An arginine on a helix of the target, a DUF4279 domain-containing protein from Lysobacter, marks the binding site: both chains of the antibody Fv binder reach it, and acidic residues lie nearby.

Target sequence: MHQGEVYFRIWGDGFDPDLVTERTGLLPTRVARRGHPTPRHSAWVLSSGKIEGELIDVYALSNGLVAQLAEHTGTLRALIQEHDLSAVLQVVLRFSKDPAISMPAVGFESFTVAFLAGIGASIDVDTYQAG

Starting binder: VH: EVQLQQSGPELVKPGASVKMSCKASGYDFIRYFMHWVKQKPGQGLEWIGYILAHMDHAKYNEKFKGKATLTSDKSSSTAYMELSSLASEDSAVYYCARLDLYHGKAYWGQGTLVTVSA VL: NIMMTQSPSSLAVSAGEKVTMSCKSSQSLLEKELGKNFLAWYQQKPGQSPKLLIYWASTRQSGVPDRFTGSGSGTDFTLTISSVQAEDLAVYYCHQYYRGHTFGGGTKLEIK

This is the structural model for those sequences.
Amino acid sequence: MHQGEVYFRIWGDGFDPDLVTERTGLLPTRVARRGHPTPRHSAWVLSSGKIEGELIDVYALSNGLVAQLAEHTGTLRALIQEHDLSAVLQVVLRFSKDPAISMPAVGFESFTVAFLAGIGASIDVDTYQAG
Amino acid sequence: EVQLQQSGPELVKPGASVKMSCKASGYDFIRYFMHWVKQKPGQGLEWIGYILAHMDHAKYNEKFKGKATLTSDKSSSTAYMELSSLASEDSAVYYCARLDLYHGKAYWGQGTLVTVSA
Amino acid sequence: NIMMTQSPSSLAVSAGEKVTMSCKSSQSLLEKELGKNFLAWYQQKPGQSPKLLIYWASTRQSGVPDRFTGSGSGTDFTLTISSVQAEDLAVYYCHQYYRGHTFGGGTKLEIK
Repeated sequence: MHQGEVYFRIWGDGFDPDLVTERTGLLPTRVARRGHPTPRHSAWVLSSGKIEGELIDVYALSNGLVAQLAEHTGTLRALIQEHDLSAVLQVVLRFSKDPAISMPAVGFESFTVAFLAGIGASIDVDTYQAG
Repeated sequence: EVQLQQSGPELVKPGASVKMSCKASGYDFIRYFMHWVKQKPGQGLEWIGYILAHMDHAKYNEKFKGKATLTSDKSSSTAYMELSSLASEDSAVYYCARLDLYHGKAYWGQGTLVTVSA
Repeated sequence: NIMMTQSPSSLAVSAGEKVTMSCKSSQSLLEKELGKNFLAWYQQKPGQSPKLLIYWASTRQSGVPDRFTGSGSGTDFTLTISSVQAEDLAVYYCHQYYRGHTFGGGTKLEIK
């Protein structure tokens, strides 16, 4: 079985992640608050959740996240600029070693790409082999 | 209908602590910040802090760190504020409020009167 | 820490008159990407909890009469009541929600 997760992450030094929740109304999946000495960054994360299966549909997972985020493009861009933040759409895939299971396709709809570009976010894909 | 029902008035001695409640109804309690606001008799409003039950996280005005402690109970949709080491300057009405000003929503409790008697 | 200053502290007018009150912030409340000022106005009648009148500096809350108008931008904001009525007797507070939360000291409105 493959494992997959897609999440949207905003992070930076010293910003309050509650601002994202407060200004968008979106509840984060997880939050990191800058510590002394760790963690070095505060972060706000909205995740698809971890999925296990023979098919990991990266389009569906990313579409689901962007459907929640896109109406907040202006707010997210303002926060990123105001607090000098970074943003990423992160794909994490752990591939099964079973040769009978096909590799998942990785791709993004034009709407997803447009949303990420509108807020200055990057895409990052981490791939791992199970075992 | 959104309602915030606060606990009744408290008469307390200096040096004691008091814990008041704010029971929310008519909305999904864990999804919104609950703010607390102090108003001394005949005076203005002063922001104490907020709590978000979803993350079980409270943030405080620096002035009230060590004085106020904010907690919540998700199962009863109730926010709590505890005031410690009470003094005469703590005599006030304390409001809970759901403030979602990005969307133009504000709902206030009726206030809890705390009187610290010498 | 954003400080909020309201003036005047009190005023008295006759019913039907126009009232203007001021709120100033120590830092700009304008978020330029959104074009919005993070400033609200509340009305608190005697013995009652505060009631939201205006948010985003100039947007009236649903059910608030047209005689209440918020204006201003950046650091200088104004609440105007175009024709004061007897039920407008209250204290009016401004509130910044840009970074943290700060209320102004209030303006008490009395009707002669």

That arginine is target Arg23. Numbering is sequential along each chain, not by an antibody scheme. All structures and binding effects are computed rather than measured, and may be mistaken.

## Variant 1: heavy-chain H103F

Heavy-chain H103F is a predicted improvement on the parent sequence, the best design so far. In CDR-H3, the histidine only grazes target Thr24, whereas phenylalanine rests against Thr24 and Gly25. Either the new packing or the removal of histidine could be responsible. The swap is kept.

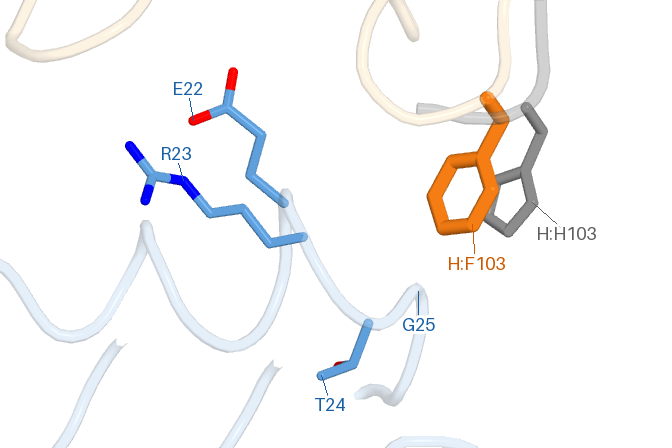
Heavy-chain H103F, old side chain gray and new orange, with target Glu22, Arg23, Thr24 and Gly25 in blue. These views use one predicted model apiece and draw its polar contacts as dashes; the text follows the consensus of the predictions, so the two can differ.

## Variant 2: light-chain E31L/E33D

Swap in light-chain E31L/E33D and predicted binding ends up weaker. Both CDR-L1 positions still touch target Ala78, but the salt bridge from position 33 to target Arg77 disappears, probably because aspartate is shorter. That loss may outweigh both the removal of a like charge near target Glu82 and a hydrogen bond gained between light-chain His101 and target Glu22.

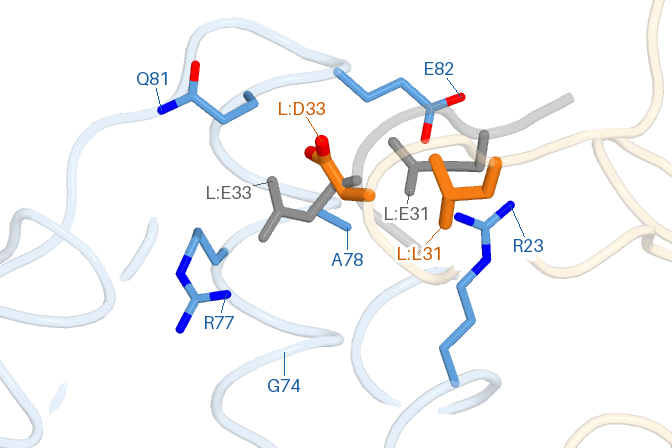
Light-chain E31L/E33D with target Arg77, Ala78 and Glu82.

## Variant 3: light-chain L34I/F38W

The binder receives light-chain L34I/F38W, and the computed outcome is a steep decline. In the parent sequence, Leu34 lies against target Gly74 and Ala78, and Phe38 against target Arg23. The variant cannot be placed reliably on the target, so neither swap can be singled out.

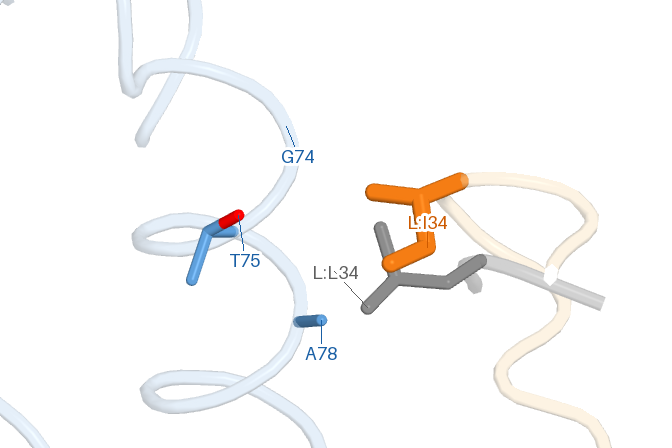
Light-chain L34I with target Gly74, Thr75 and Ala78.

## Variant 4: heavy-chain R31K, light-chain L34I

Carrying heavy-chain R31K and light-chain L34I, the binder forms a weaker modelled interaction than the parent sequence. Lysine preserves the contact with target Leu27, while isoleucine keeps target Gly74 but loses Ala78. Branching nearer the backbone may fit this helix less well, although the lysine could also contribute.

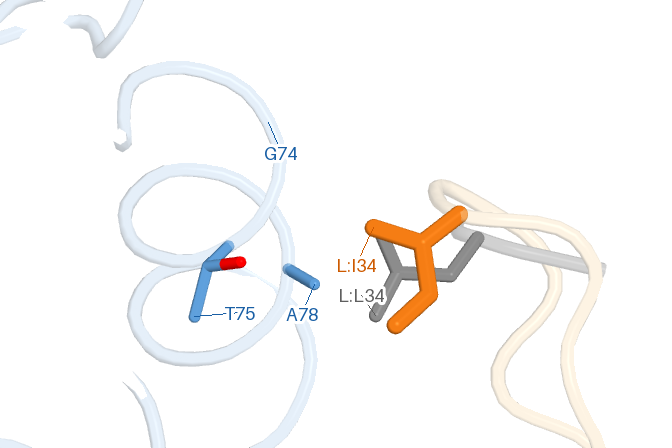
Light-chain L34I beside target Gly74, Thr75 and Ala78.

## Variant 5: heavy-chain F33Y/Y102F

With heavy-chain F33Y/Y102F in place, the binder is predicted to fall far short of the parent sequence. No dependable binding geometry emerges. One swap adds a hydroxyl to the ring lying against target Asp18, Thr21 and Glu22; the other removes the hydroxyl that hydrogen-bonds to target Thr75.

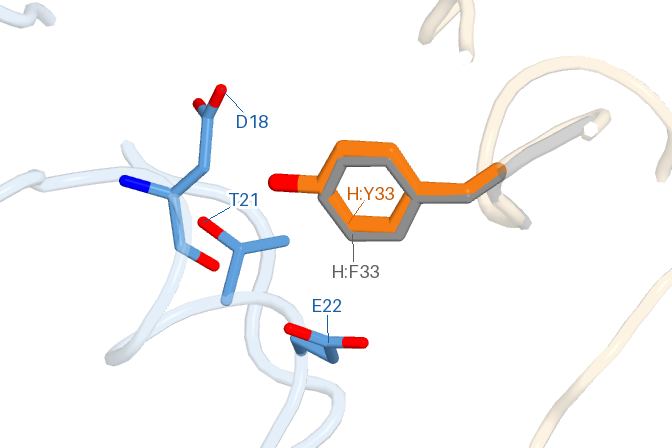
Heavy-chain F33Y, laid onto the parent sequence's pose, with target Asp18, Thr21 and Glu22.

## Variant 6: heavy-chain Y102F

Heavy-chain Y102F alone brings essentially no predicted change. The ring still meets target Arg23 and Thr75, so the lost hydrogen bond appears dispensable. This implicates F33Y, alone or in combination, in the preceding decline. The parent sequence stays as it is.

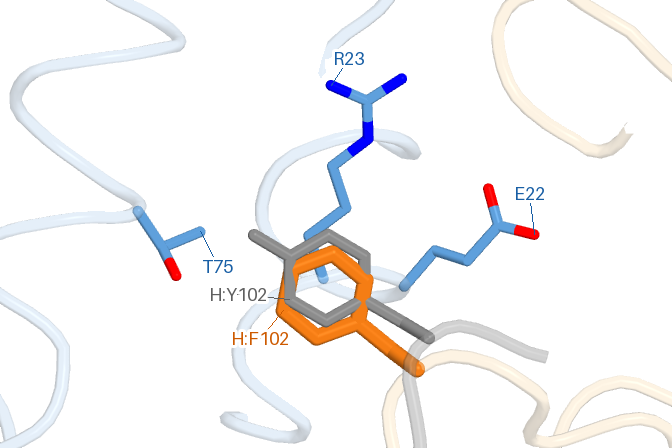
Heavy-chain Y102F with target Glu22, Arg23 and Thr75.

## Variant 7: light-chain E31W

Swapping in light-chain E31W gives a weaker predicted binder. Glutamate touches target Ala78 and sits near the like-charged Glu82; tryptophan covers target Arg23, Ala78 and Leu79 and hydrogen-bonds to Glu82. These richer contacts do not explain the decline.

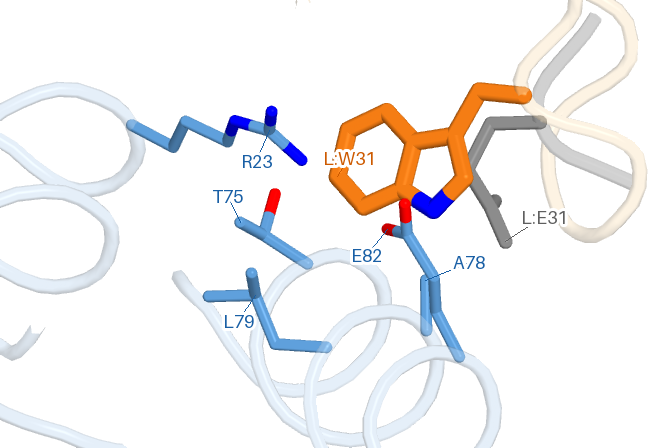
Light-chain E31W with target Arg23, Ala78, Leu79 and Glu82.

## Variant 8: heavy-chain Y102F, light-chain Y98R

Heavy-chain Y102F is combined with light-chain Y98R, and the computed outcome is an improvement. In CDR-L3, Arg98 retains the backbone hydrogen bond to target Arg23 and replaces tyrosine's hydrogen bond and packing at target Glu82 with a salt bridge. Heavy-chain Phe102 keeps target Arg23 but leaves Thr75. Because Y102F alone is neutral, the arginine probably supplies the gain in this background. Both swaps carry forward.

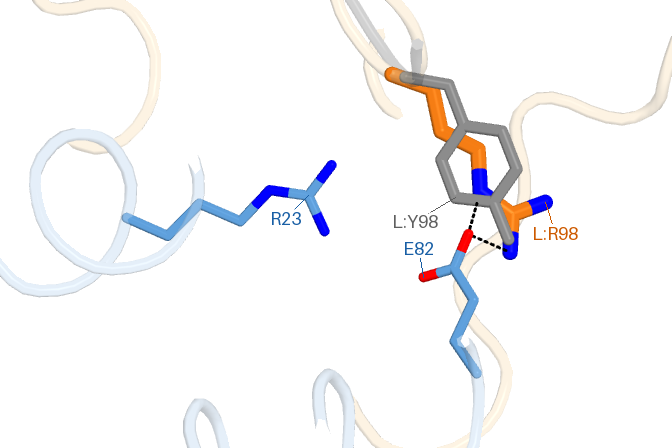
Light-chain Y98R with target Arg23 and Glu82.

## Variant 9: light-chain F38Y/R98Y

Carrying light-chain F38Y/R98Y, the binder forms a modelled interaction that roughly matches the parent sequence's. Tyr38 stays against target Arg23, and Tyr98 trades the salt bridge for its earlier contacts with target Glu82. Heavy-chain Phe102 and Phe103 gain packing against target Glu22 and Arg23, respectively, which may offset the lost charge pair. Neither swap is kept.

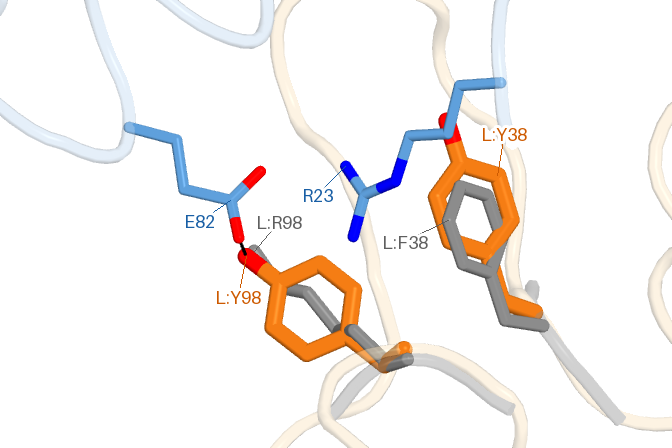
Light-chain F38Y/R98Y with target Arg23 and Glu82.

## Variant 10: heavy-chain F102Y, light-chain E33D

With heavy-chain F102Y and light-chain E33D in place, the binder is predicted to underperform the parent sequence. Tyrosine adds a hydrogen bond to target Arg23, but aspartate again loses target Arg77. Two declines sharing E33D suggest that glutamate's reach matters, though neither isolates it.

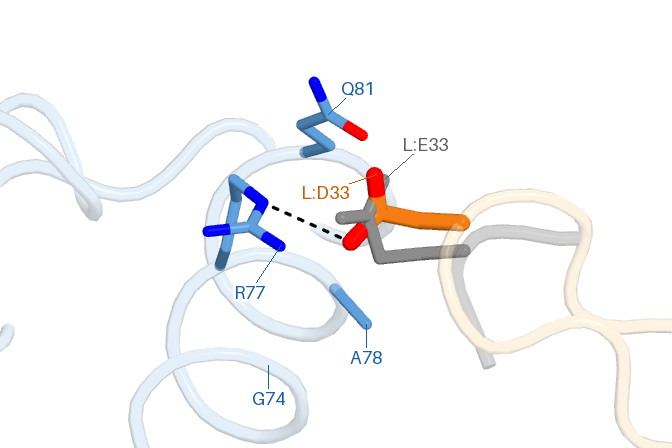
Light-chain E33D with target Gly74, Arg77, Ala78 and Gln81.

## Variant 11: heavy-chain F103Q

Heavy-chain F103Q leaves predicted binding about unchanged. Glutamine gives up the packing against target Thr24 and Gly25 and merely brushes Arg23 and Thr24, while light-chain Arg98 comes near the like-charged target Arg23. The earlier gain here may therefore owe more to losing histidine than to aromatic packing. Phenylalanine stays.

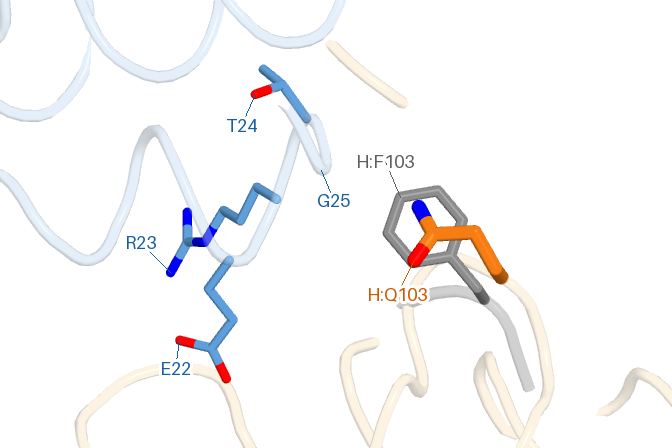
Heavy-chain F103Q with target Arg23, Thr24 and Gly25.

## Variant 12: heavy-chain F33W, light-chain Y97W

Swap in heavy-chain F33W and light-chain Y97W, and expected binding ends up far weaker. Light-chain Tyr97 only skims target Arg23 beforehand, and the variant has no trustworthy placement. Together with variant 5, this suggests little spare room between heavy-chain Phe33 and target Asp18, Thr21 and Glu22, although Y97W may share the blame.

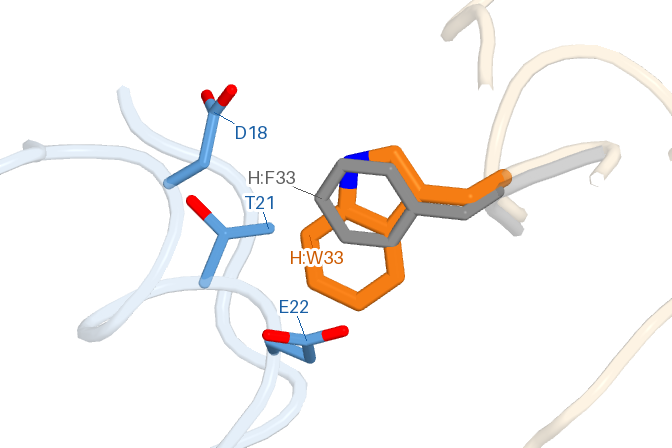
Heavy-chain F33W, laid onto the parent sequence's pose, with target Asp18, Thr21 and Glu22.

## Variant 13: heavy-chain K59F

The binder receives heavy-chain K59F, and the computed outcome is a large decline. Lysine in CDR-H2 forms a salt bridge with target Asp16, which phenylalanine cannot supply, and the binder's position becomes uncertain. This acidic patch seems to need a positive partner.

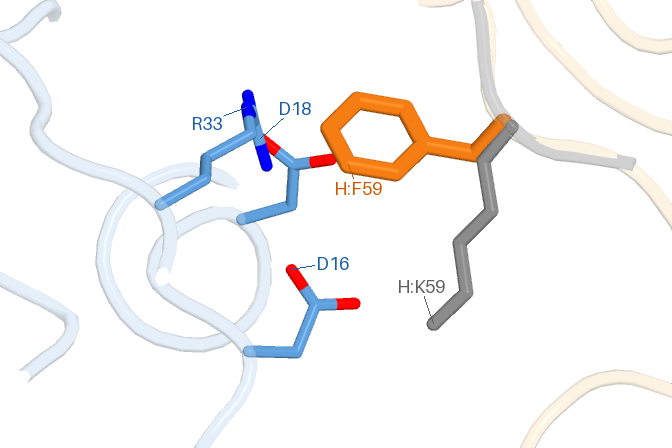
Heavy-chain K59F, laid onto the parent sequence's pose, with target Asp16, Asp18 and Arg33.

## Variant 14: light-chain R99Q

Carrying light-chain R99Q, the binder forms a much weaker modelled interaction. The salt bridge to target Glu82 is lost and the binder sits differently, its glutamine just reaching target Glu71. The charge pair probably helps set the binding orientation.

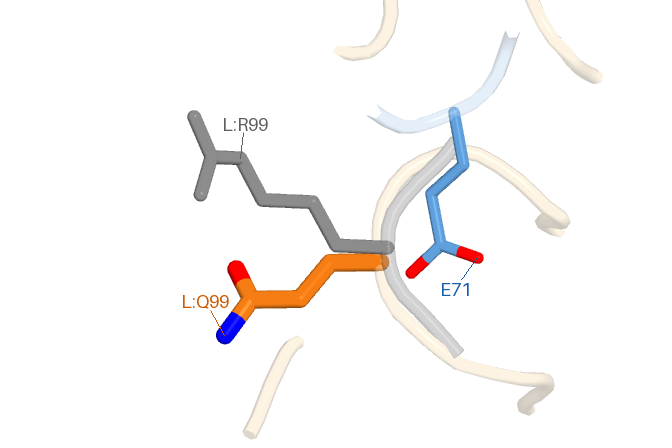
Light-chain R99Q, with the parent binder laid onto the new pose, near target Glu71.

## Variant 15: light-chain F38S

With light-chain F38S in place, the binder is predicted to underperform the parent sequence. Phenylalanine lies against target Arg23, whereas serine makes no lasting contact. Light-chain Glu31 leaves target Ala78 and pairs with Arg23, apparently without making up for the missing ring.

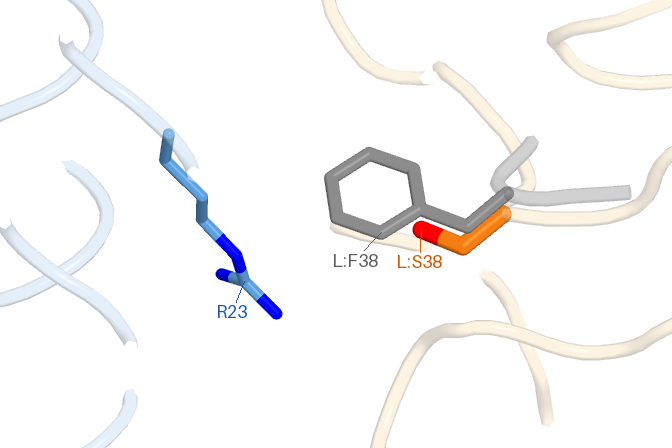
Light-chain F38S with target Arg23.

## Variant 16: heavy-chain H35K

Heavy-chain H35K yields no appreciable predicted change. Histidine has no consistent target contact, while lysine forms a salt bridge with target Glu22. The cost of stripping water from the charges may cancel their attraction. The swap is not kept.

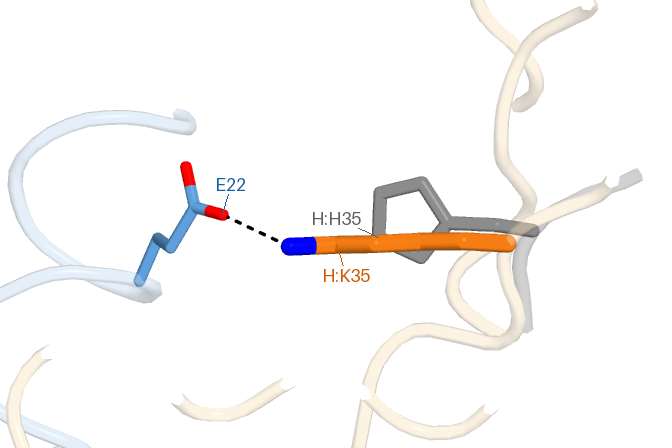
Heavy-chain H35K with target Glu22.

## Variant 17: heavy-chain M55D

Swap in heavy-chain M55D and predicted binding ends up stronger. Methionine in CDR-H2 lies against target Pro28 and Val31; aspartate instead forms a salt bridge with Arg33 in a target loop. That pairing appears to outweigh both the lost packing and the nearby negative charge of target Asp18. The swap is kept.

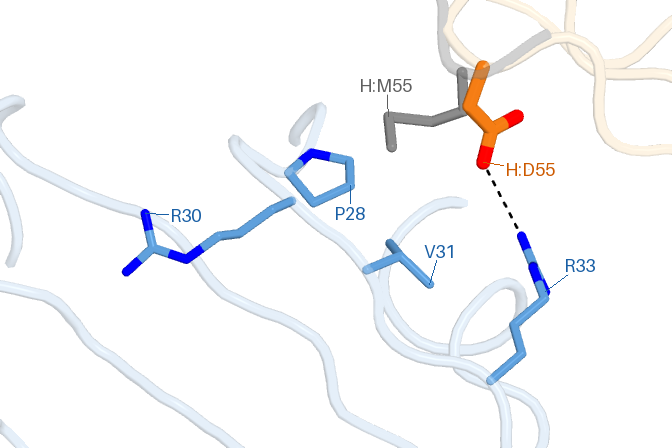
Heavy-chain M55D with target Pro28, Val31 and Arg33.

## Final design

Variant 17 is the best overall, with a confidently modelled interface and far better predicted binding than the start. It carries heavy-chain M55D/Y102F/H103F and light-chain Y98R.

Final sequence: VH: EVQLQQSGPELVKPGASVKMSCKASGYDFIRYFMHWVKQKPGQGLEWIGYILAHDDHAKYNEKFKGKATLTSDKSSSTAYMELSSLASEDSAVYYCARLDLFFGKAYWGQGTLVTVSA VL: NIMMTQSPSSLAVSAGEKVTMSCKSSQSLLEKELGKNFLAWYQQKPGQSPKLLIYWASTRQSGVPDRFTGSGSGTDFTLTISSVQAEDLAVYYCHQYRRGHTFGGGTKLEIK

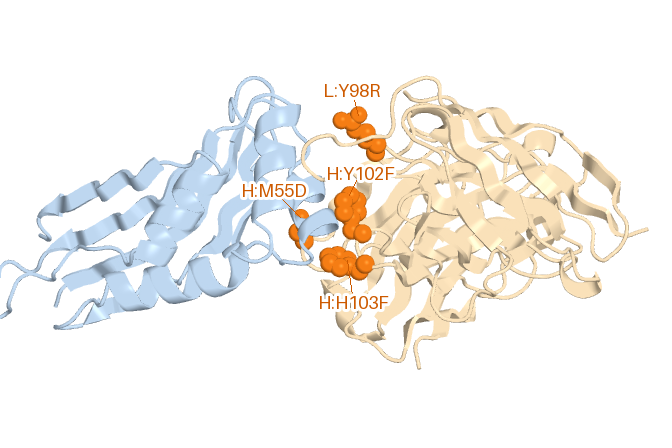
The final complex, target pale blue and binder pale orange, with side chains that differ from the start as orange spheres.

## What the target favors

The predictions favor aromatic packing around the target's Arg23 helix, flanked by complementary charges. The clearest requirements are positive side chains at heavy-chain 59, facing target Asp16, and light-chain 99, facing target Glu82, where light-chain Arg98 probably helps too. Target Arg33 favors aspartate at heavy-chain 55, while target Arg77 appears to need the longer glutamate at light-chain 33.

For packing, the predictions favor phenylalanine or tyrosine at light-chain 38 and heavy-chain 102, and phenylalanine or glutamine over histidine at heavy-chain 103. Paired swaps suggest keeping heavy-chain Phe33 and light-chain Leu34.

The predictions argue against neutralizing heavy-chain Lys59 or light-chain Arg99, removing the ring at light-chain 38, and introducing tryptophan at the positions tried. An added hydrogen bond or salt bridge does not by itself ensure better predicted binding.